# Side-chain swaps in a minibinder against a DUF302 protein

The target is a DUF302 domain-containing protein from Actinomycetota.

Target sequence: MNGPVVAEIPGSVADAARRLEQELAGKGIQLFATIDHAAGARAAGLELADEVVLVFGNPAVGTVLMQSEPAVGLDLPLRMLIWDDGGQTRVAYHDPRGLADTYGLSADTVVLDRLNGLLNGLAEALRS

Starting binder sequence: SEEELRRVLRMMRALMRYFRRERERRREAAGEEDEEEEEREEAEAEFALEIYEGLYEKAIELAR

Backbone model:
């Protein structure tokens, strides 16, 4: 499995997260959770630059993959990480096509290719 | 391969069951949902339909 796909995006982490939420809503993708790591650090009495994970997906599509191989549920739903890297906002995600090798989902490449297209399209929308 | 085709067809059947249940759910809930929820559900089904269409094309390729 390759390392994550990373892109630089304009604006603050908060602005990028808001824009990602808007993109998900427009694409029929459910936002399941937002995990604010920086807020978690502050609650623990520690410091962390802005960093947030958005957890999202389409339950029907996720279910199709898990029916093929239940173990893939360890790596679903999809996620994007947005963080402040020294004043530069970045976004990252794992290319879901790697799940084919990890879980023996070679017959599911159509689904995984489409999910990669979704993630790439979201990252591109954030860049513009 | 025959194994790949069987898996693709199985995924297509699962999505067909999903589309059937969504049609039934909308019929049962007619007039009870707000516009925003209805639009979200339609977009979710549309995304799933795009997946189904890709699987259909793959099934044709594998059956050749």
């Amino acid at each position: 499995m390759n390392g994550p796909v990373v892109a630089e995006i304009p604006g603050s982490v908060a602005d990028a997260a808001r824009r990602l939420e808007q993109e998900l809503a427009g694409k029929g993708i459910q936002l399941f959770a937002t995990i604010d790591h920086a807020a978690g650090a502050r609650a623990a009495g520690l410091e962390l630059a802005d960093e947030v994970v958005l957890v999202f997906g389409n339950p029907a599509v996720g279910t199709v993959l898990m029916q093929s191989e239940p173990a893939v549920g360890l790596d679903l739903p999809l996620r994007m990480l947005i963080w402040d890297d020294g004043g530069q906002t970045r976004v990252a995600y794992h290319d879901p096509r790697g799940l084919a090798d990890t879980y023996g989902l070679s017959a599911d490449t159509v689904v995984l290719d489409r999910l990669n297209g979704l993630l790439n399209g979201l990252a591109e929308a954030l860049r513009s | 391969s025959e194994e790949e085709l069987r898996r693709v067809l199985r995924m297509m059947r699962a999505l067909m069951r999903y589309f059937r249940r969504e049609r039934e759910r909308r019929r049962e809930a007619a007039g009870e949902e707000d516009e925003e929820e209805e639009e979200r559900e339609e977009a979710e089904a549309e995304f799933a339909l795009e997946i189904y269409e890709g699987l259909y094309e793959k099934a044709i390729e594998l059956a050749r």

All structures and binding effects here are model predictions, not experimental measurements.

## Candidate 1

Problem: What does the swap L55->I, in the binder's second helix, do to the starting design?

Solution: Predicted binding becomes far weaker. L55 rests against target V110, but with isoleucine the model cannot place the binder reliably. Branching closer to the backbone may spoil the fit. The starting design remains the current lead.

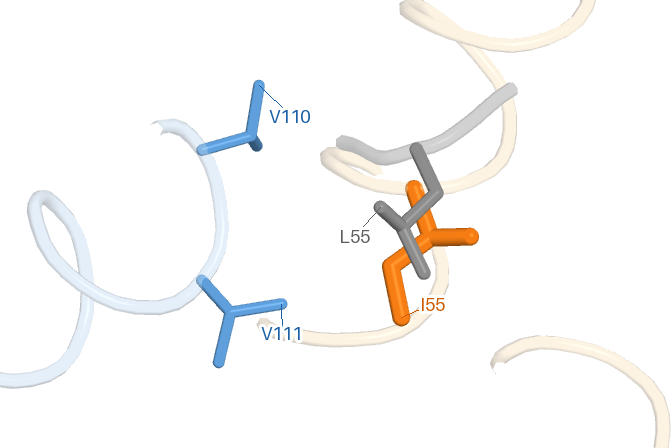
L55->I beside target V110 and V111, with the old side chain gray, the new one orange and target residues blue. Here and below, any dashes link polar atoms that lie close in one sampled model; the text counts only contacts that most of the models share.

## Candidate 2

Problem: How does the binder fare with E44->N and A48->I, both in helix 2?

Solution: It is about as likely to bind, by the model, so the current lead stays. Like E44, N44 meets target G28 and hydrogen-bonds to target N58, while position 48 still only grazes the surface. Binder R40 and A43 gain contact with target A25 and K27, but binder F47 loses target I29, N58 and V61. These shifts may cancel out.

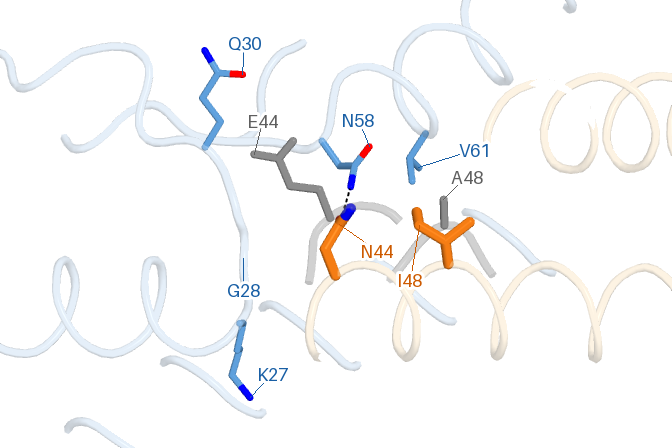
E44->N and A48->I near target G28, N58 and V61.

## Candidate 3

Problem: What follows from pairing M11->Y in helix 1 with A48->S in helix 2?

Solution: The candidate is predicted to bind much more weakly and is dropped. M11 lies against target V64 and D108, whereas A48 hardly reaches the target. No dependable complex emerges after the swaps. A rigid ring may fit poorly at 11, though serine could contribute.

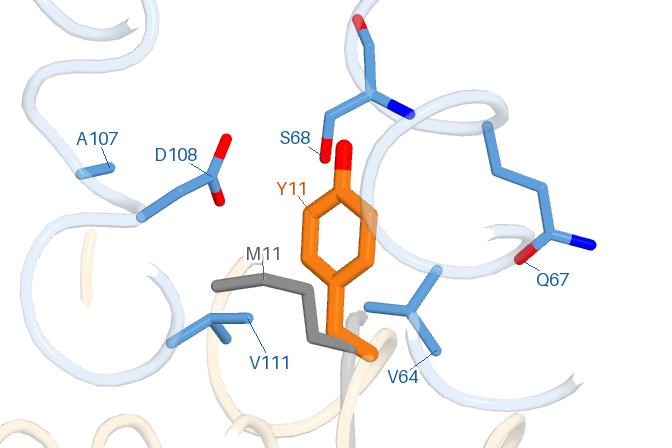
M11->Y, overlaid on the earlier pose, near target V64 and D108.

## Candidate 4

Problem: What happens when R7->N in helix 1 joins A43->H and F47->S in helix 2?

Solution: Binding is far less likely, by the model, and the current lead stands. R7 contacts target A107, and F47 covers target I29, N58, V61, L115 and L118. Serine probably cannot fill that largely hydrophobic patch, but the candidate's placement is uncertain and no swap is isolated.

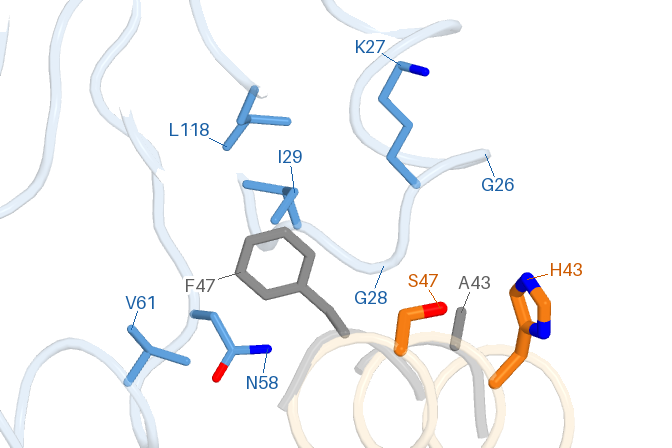
F47->S and A43->H, overlaid on the earlier pose, near target K27, I29 and L118.

## Candidate 5

Problem: Where do Y18->V in helix 1 and E44->Q in helix 2 leave the binder?

Solution: They leave it much less likely to bind, by the model, and neither is kept. Y18 normally meets target A60, and E44 meets target G28 and N58. Valine may lack tyrosine's reach, but without a credible new complex, either swap could be responsible.

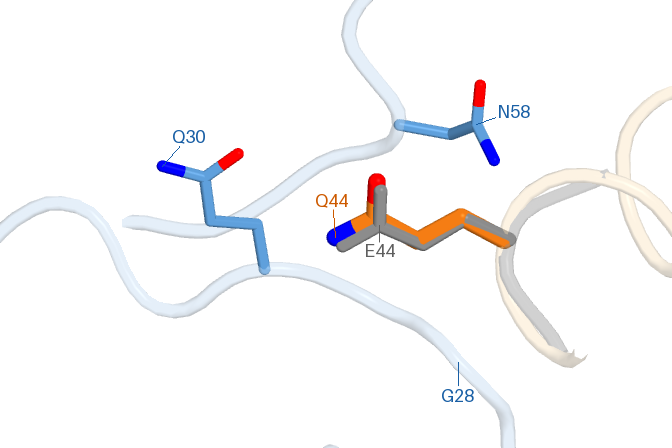
E44->Q near target G28, Q30 and N58.

## Candidate 6

Problem: What if the binder trades aromatic rings for flexible chains through Y18->M and F47->Q?

Solution: Much weaker binding is predicted, so both rings stay. Y18 sits against target A60 and F47 against the patch around target I29, and without them the binder finds no clear position. Polar glutamine plausibly suits that patch poorly, although methionine may also matter.

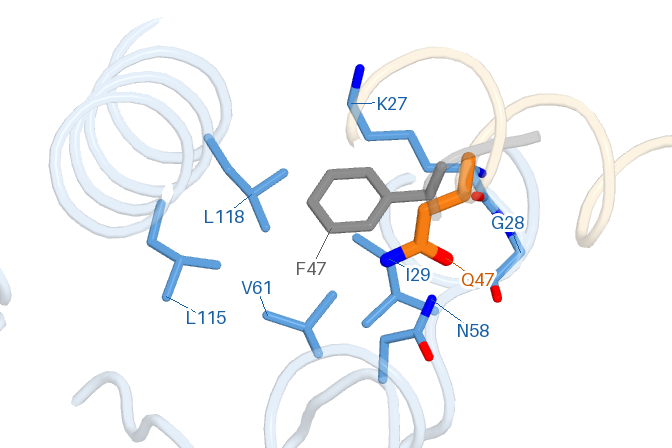
F47->Q facing target I29, V61, L115 and L118.

## Candidate 7

Problem: How do the binder swaps R7->M, Y18->F and F47->L compare with the current lead?

Solution: They make binding far less likely, by the model, and are discarded. The original residues touch target A107, A60 and the I29 patch, respectively, while the new contacts are uncertain. Keeping a ring at 18 and a hydrophobic residue at 47 appears insufficient in this combination.

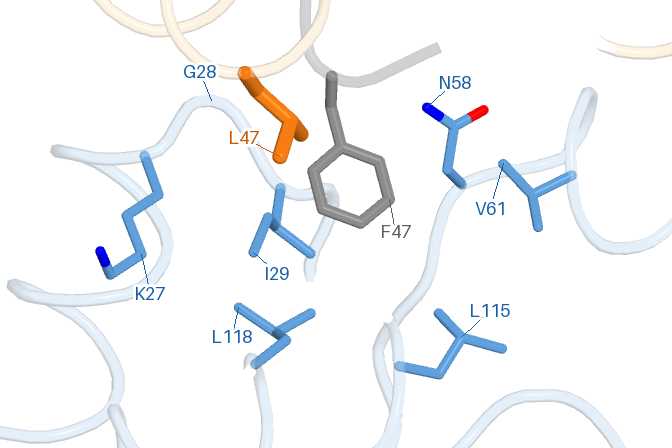
F47->L facing target I29, V61 and L118.

## Candidate 8

Problem: What is the effect of R40->F alone, in the binder's second helix?

Solution: The candidate is predicted to bind more tightly and becomes the current lead. R40 has no lasting partner on the target, whereas F40 lies across target A25, G28, I29 and Q30. Glycine has no side chain, so G28 probably leaves a shallow surface that a flat ring can cover.

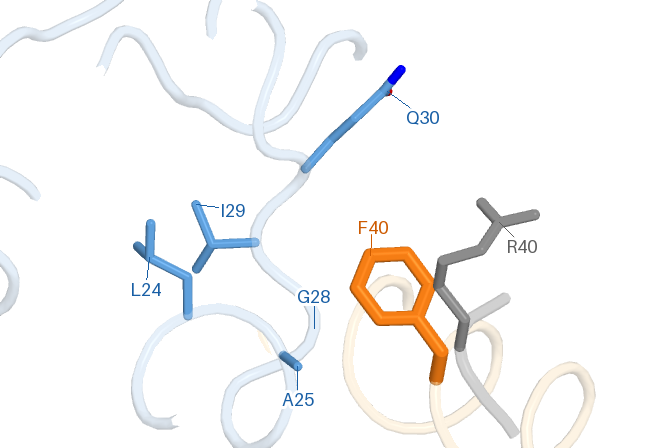
R40->F beside target A25, G28, I29 and Q30.

## Candidate 9

Problem: With F40 carried forward, what does R7->Y do in helix 1?

Solution: Predicted binding weakens sharply, and R7 stays. Arginine leans on target A107, while the tyrosine version has no reliable placement. Target D108 is nearby, so a flexible, positive side chain may suit this spot, consistent with the candidates carrying N7 or M7.

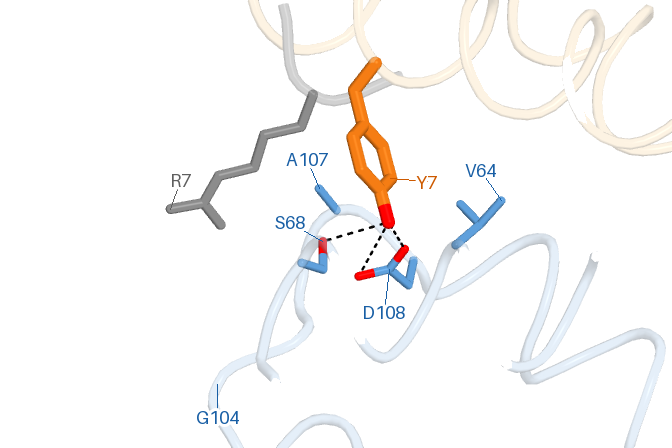
R7->Y near target A107 and D108.

## Candidate 10

Problem: What comes of making F40->N, E44->L and K58->I along the binder's second helix?

Solution: The model finds binding far less likely, leaving the current lead unchanged. The swaps remove the ring covering target A25 and I29 and alter the residues meeting target N58 and V110. No trustworthy arrangement results. Losing F40 probably costs something, but its share is unknown.

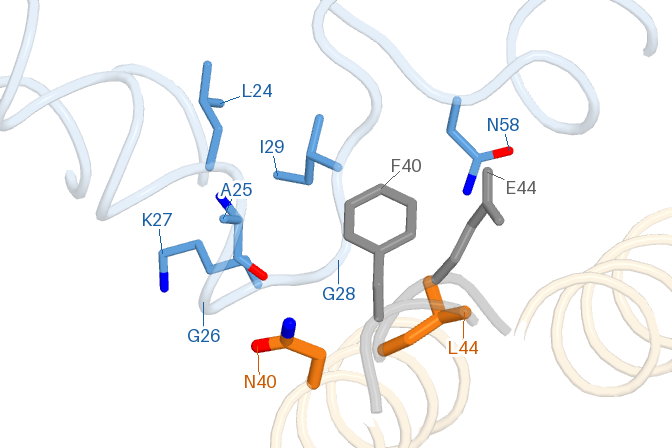
F40->N and E44->L near target A25, G28 and N58.

## Candidate 11

Problem: How does the binder respond to F47->L, A48->W and G54->L in helix 2?

Solution: It is predicted to bind far more weakly, and the swaps are set aside. The ring against target I29 and L118 disappears, and bulk arrives where A48 and G54 only skim target V61 and V110. With the new complex unresolved, lost packing and crowding are both possible.

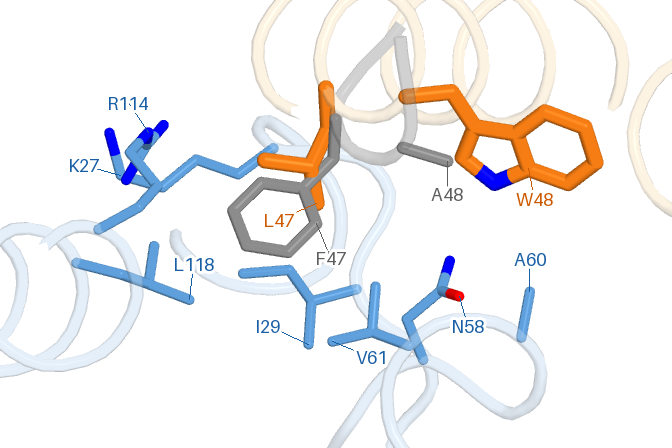
F47->L and A48->W near target I29, N58 and V61.

## Candidate 12

Problem: What does an unbranched side chain do in helix 2, through L55->M?

Solution: Binding becomes much less likely, by the model, so L55 remains. Leucine contacts target V110, but methionine leaves the binder's position in doubt. Since isoleucine also fares poorly, this site seems to depend on shape as well as hydrophobicity.

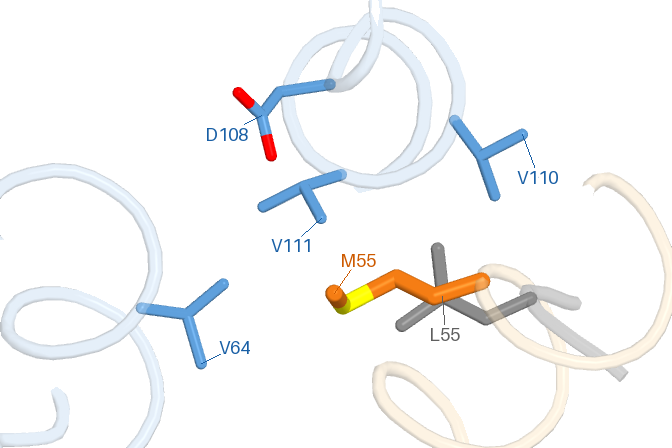
L55->M beside target V110 and V111.

## Candidate 13

Problem: What happens with M11->N alone, in the binder's first helix?

Solution: The prediction is for much weaker binding, and the swap is dropped. M11 spans target V64 and D108, whereas N11 gives no convincing complex. The shorter side chain may give up that packing without reaching a hydrogen-bond partner.

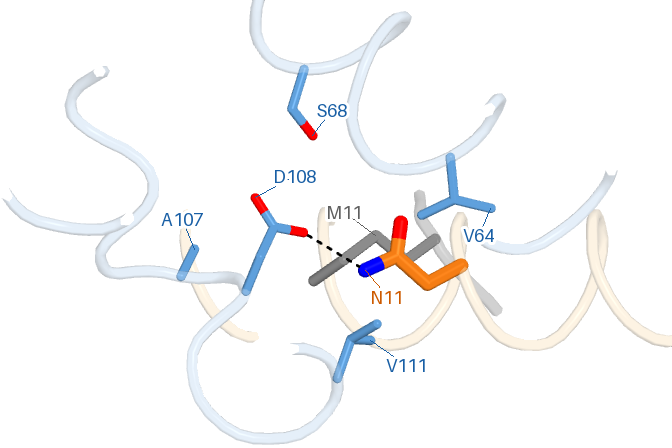
M11->N near target V64, A107 and D108.

## Candidate 14

Problem: What does shortening a helix 2 side chain by K58->A do to the binder?

Solution: It is far less likely to bind, by the model, so K58 stays. Lysine rests on target V110, which alanine only brushes. Lysine's long hydrocarbon stem probably supplies useful packing, though this contact hardly explains so large an effect.

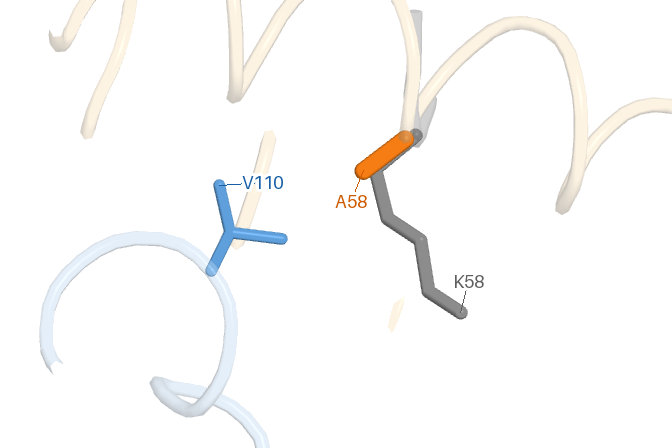
K58->A beside target V110.

## Candidate 15

Problem: How do M11->L in helix 1 and I51->F in helix 2 work together?

Solution: Modelled binding is far weaker, and neither swap advances. M11 contacts target V64 and D108, and I51 contacts target V111 and R114. The candidate cannot be placed with confidence. Both replacements are hydrophobic, which suggests a shape mismatch at one site or both.

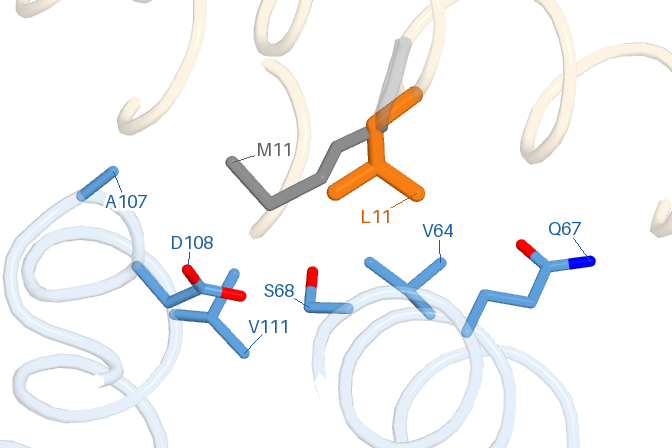
M11->L, overlaid on the earlier pose, near target V64, D108 and V111.

## Candidate 16

Problem: What changes with L15->I, in the binder's first helix?

Solution: This candidate is predicted to bind more weakly, so L15 is retained. Either residue touches target V64, but the backbone hydrogen bond between binder E44 and target N58 disappears. The different branching may shift how the helices sit on the target.

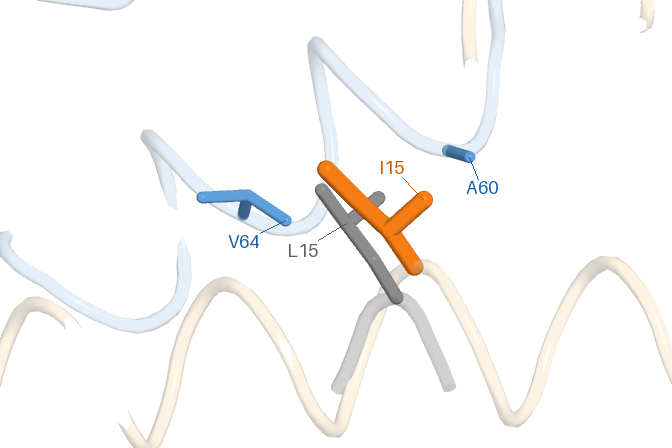
L15->I beside target A60 and V64.

## Candidate 17

Problem: What results from V8->T in helix 1 together with A45->Y in helix 2?

Solution: By the model, binding is much less likely, and the current lead holds. V8 scarcely reaches target A107, and A45 has no consistent target contact, yet the candidate lacks a dependable bound position. The contacts do not explain this result.

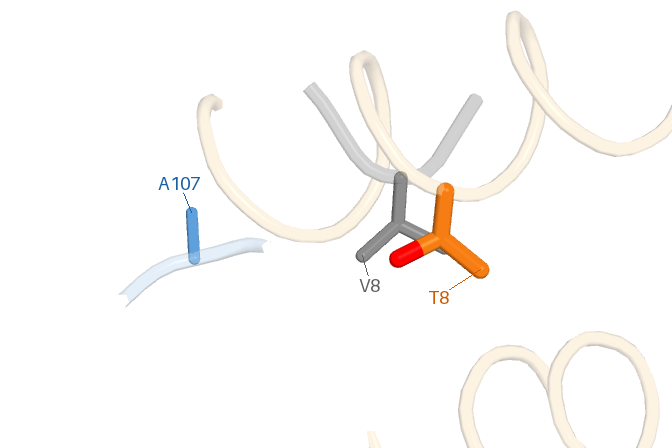
V8->T near target A107.

## Candidate 18

Problem: What do M11->Q in helix 1 and G54->D in helix 2 do as a pair?

Solution: Tighter binding is predicted, and both join F40 in the current lead. Q11 keeps methionine's contact with target V64 and hydrogen-bonds to target D108 and the backbone of target A107. Where G54 only grazes target V110, D54 forms a salt bridge with target R114. Binder R10 also gains hydrogen bonds to target Q67 and S68.

Glutamine may combine methionine's reach with an amide that the shorter asparagine cannot deliver to these partners. Neither swap is tested alone, so the credit belongs to the pair.

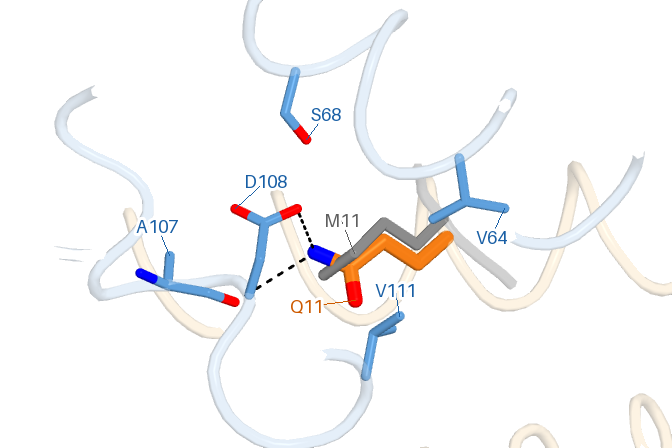
M11->Q among target V64, A107 and D108.

## Candidate 19

Problem: What happens when A14->V in helix 1 accompanies E46->R and A48->N in helix 2?

Solution: The candidate is more likely to bind, by the model, and becomes the current lead. V14 settles against target V64, which alanine only skims. N48 hydrogen-bonds to target N58, where A48 has no stable contact. Position 46 makes no steady target contact before or after.

Binder Q11 now touches target D108 without its hydrogen bond, binder R7 loses a salt bridge to D108, and binder R10 loses its hydrogen bond to target Q67. The gains seem to outweigh these losses, though no single swap can be credited.

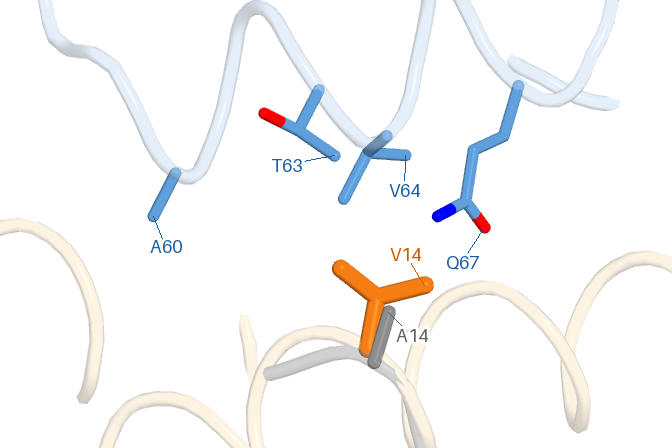
A14->V near target T63, V64 and Q67.

## The resulting design

Candidate 19 is the best overall and is predicted to bind far more tightly than the start, with a confidently modelled interface. It carries M11->Q, A14->V, R40->F, E46->R, A48->N and G54->D.

Final binder sequence: SEEELRRVLRQMRVLMRYFRRERERRREAAGEEDEEEEEFEEAEARFNLEIYEDLYEKAIELAR

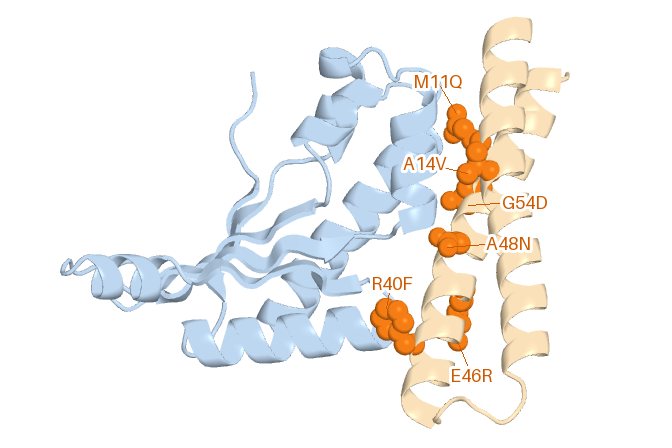
The final complex, with the target pale blue, the binder pale orange and side chains that differ from the start as orange spheres.

## What this target wants from a binder

On binder helix 2, the predictions favor aromatic rings around target I29. F40 is the only gain traced to a single swap, and every candidate lacking F47 fares far worse, though always with other swaps present. Further along, binder I51 meets target V61 and R114, while binder L55 and the long chain of K58 cover target V110. The favored combinations also put an amide at 48 for target N58 and an acid at 54, which joins binder E50 in pairing with target R114.

On binder helix 1, the predictions favor arginine at 7 beside target A107 and a long, unbranched residue at 11, with glutamine in the best design. Hydrophobic V14 and L15 rest on target V64, and Y18 on target A60.

The predictions argue against shortening binder K58 to alanine, putting asparagine at 11 or tyrosine at 7, and treating hydrophobic residues as interchangeable. Even isoleucine at 15 or 55, or methionine at 55, weakens predicted binding.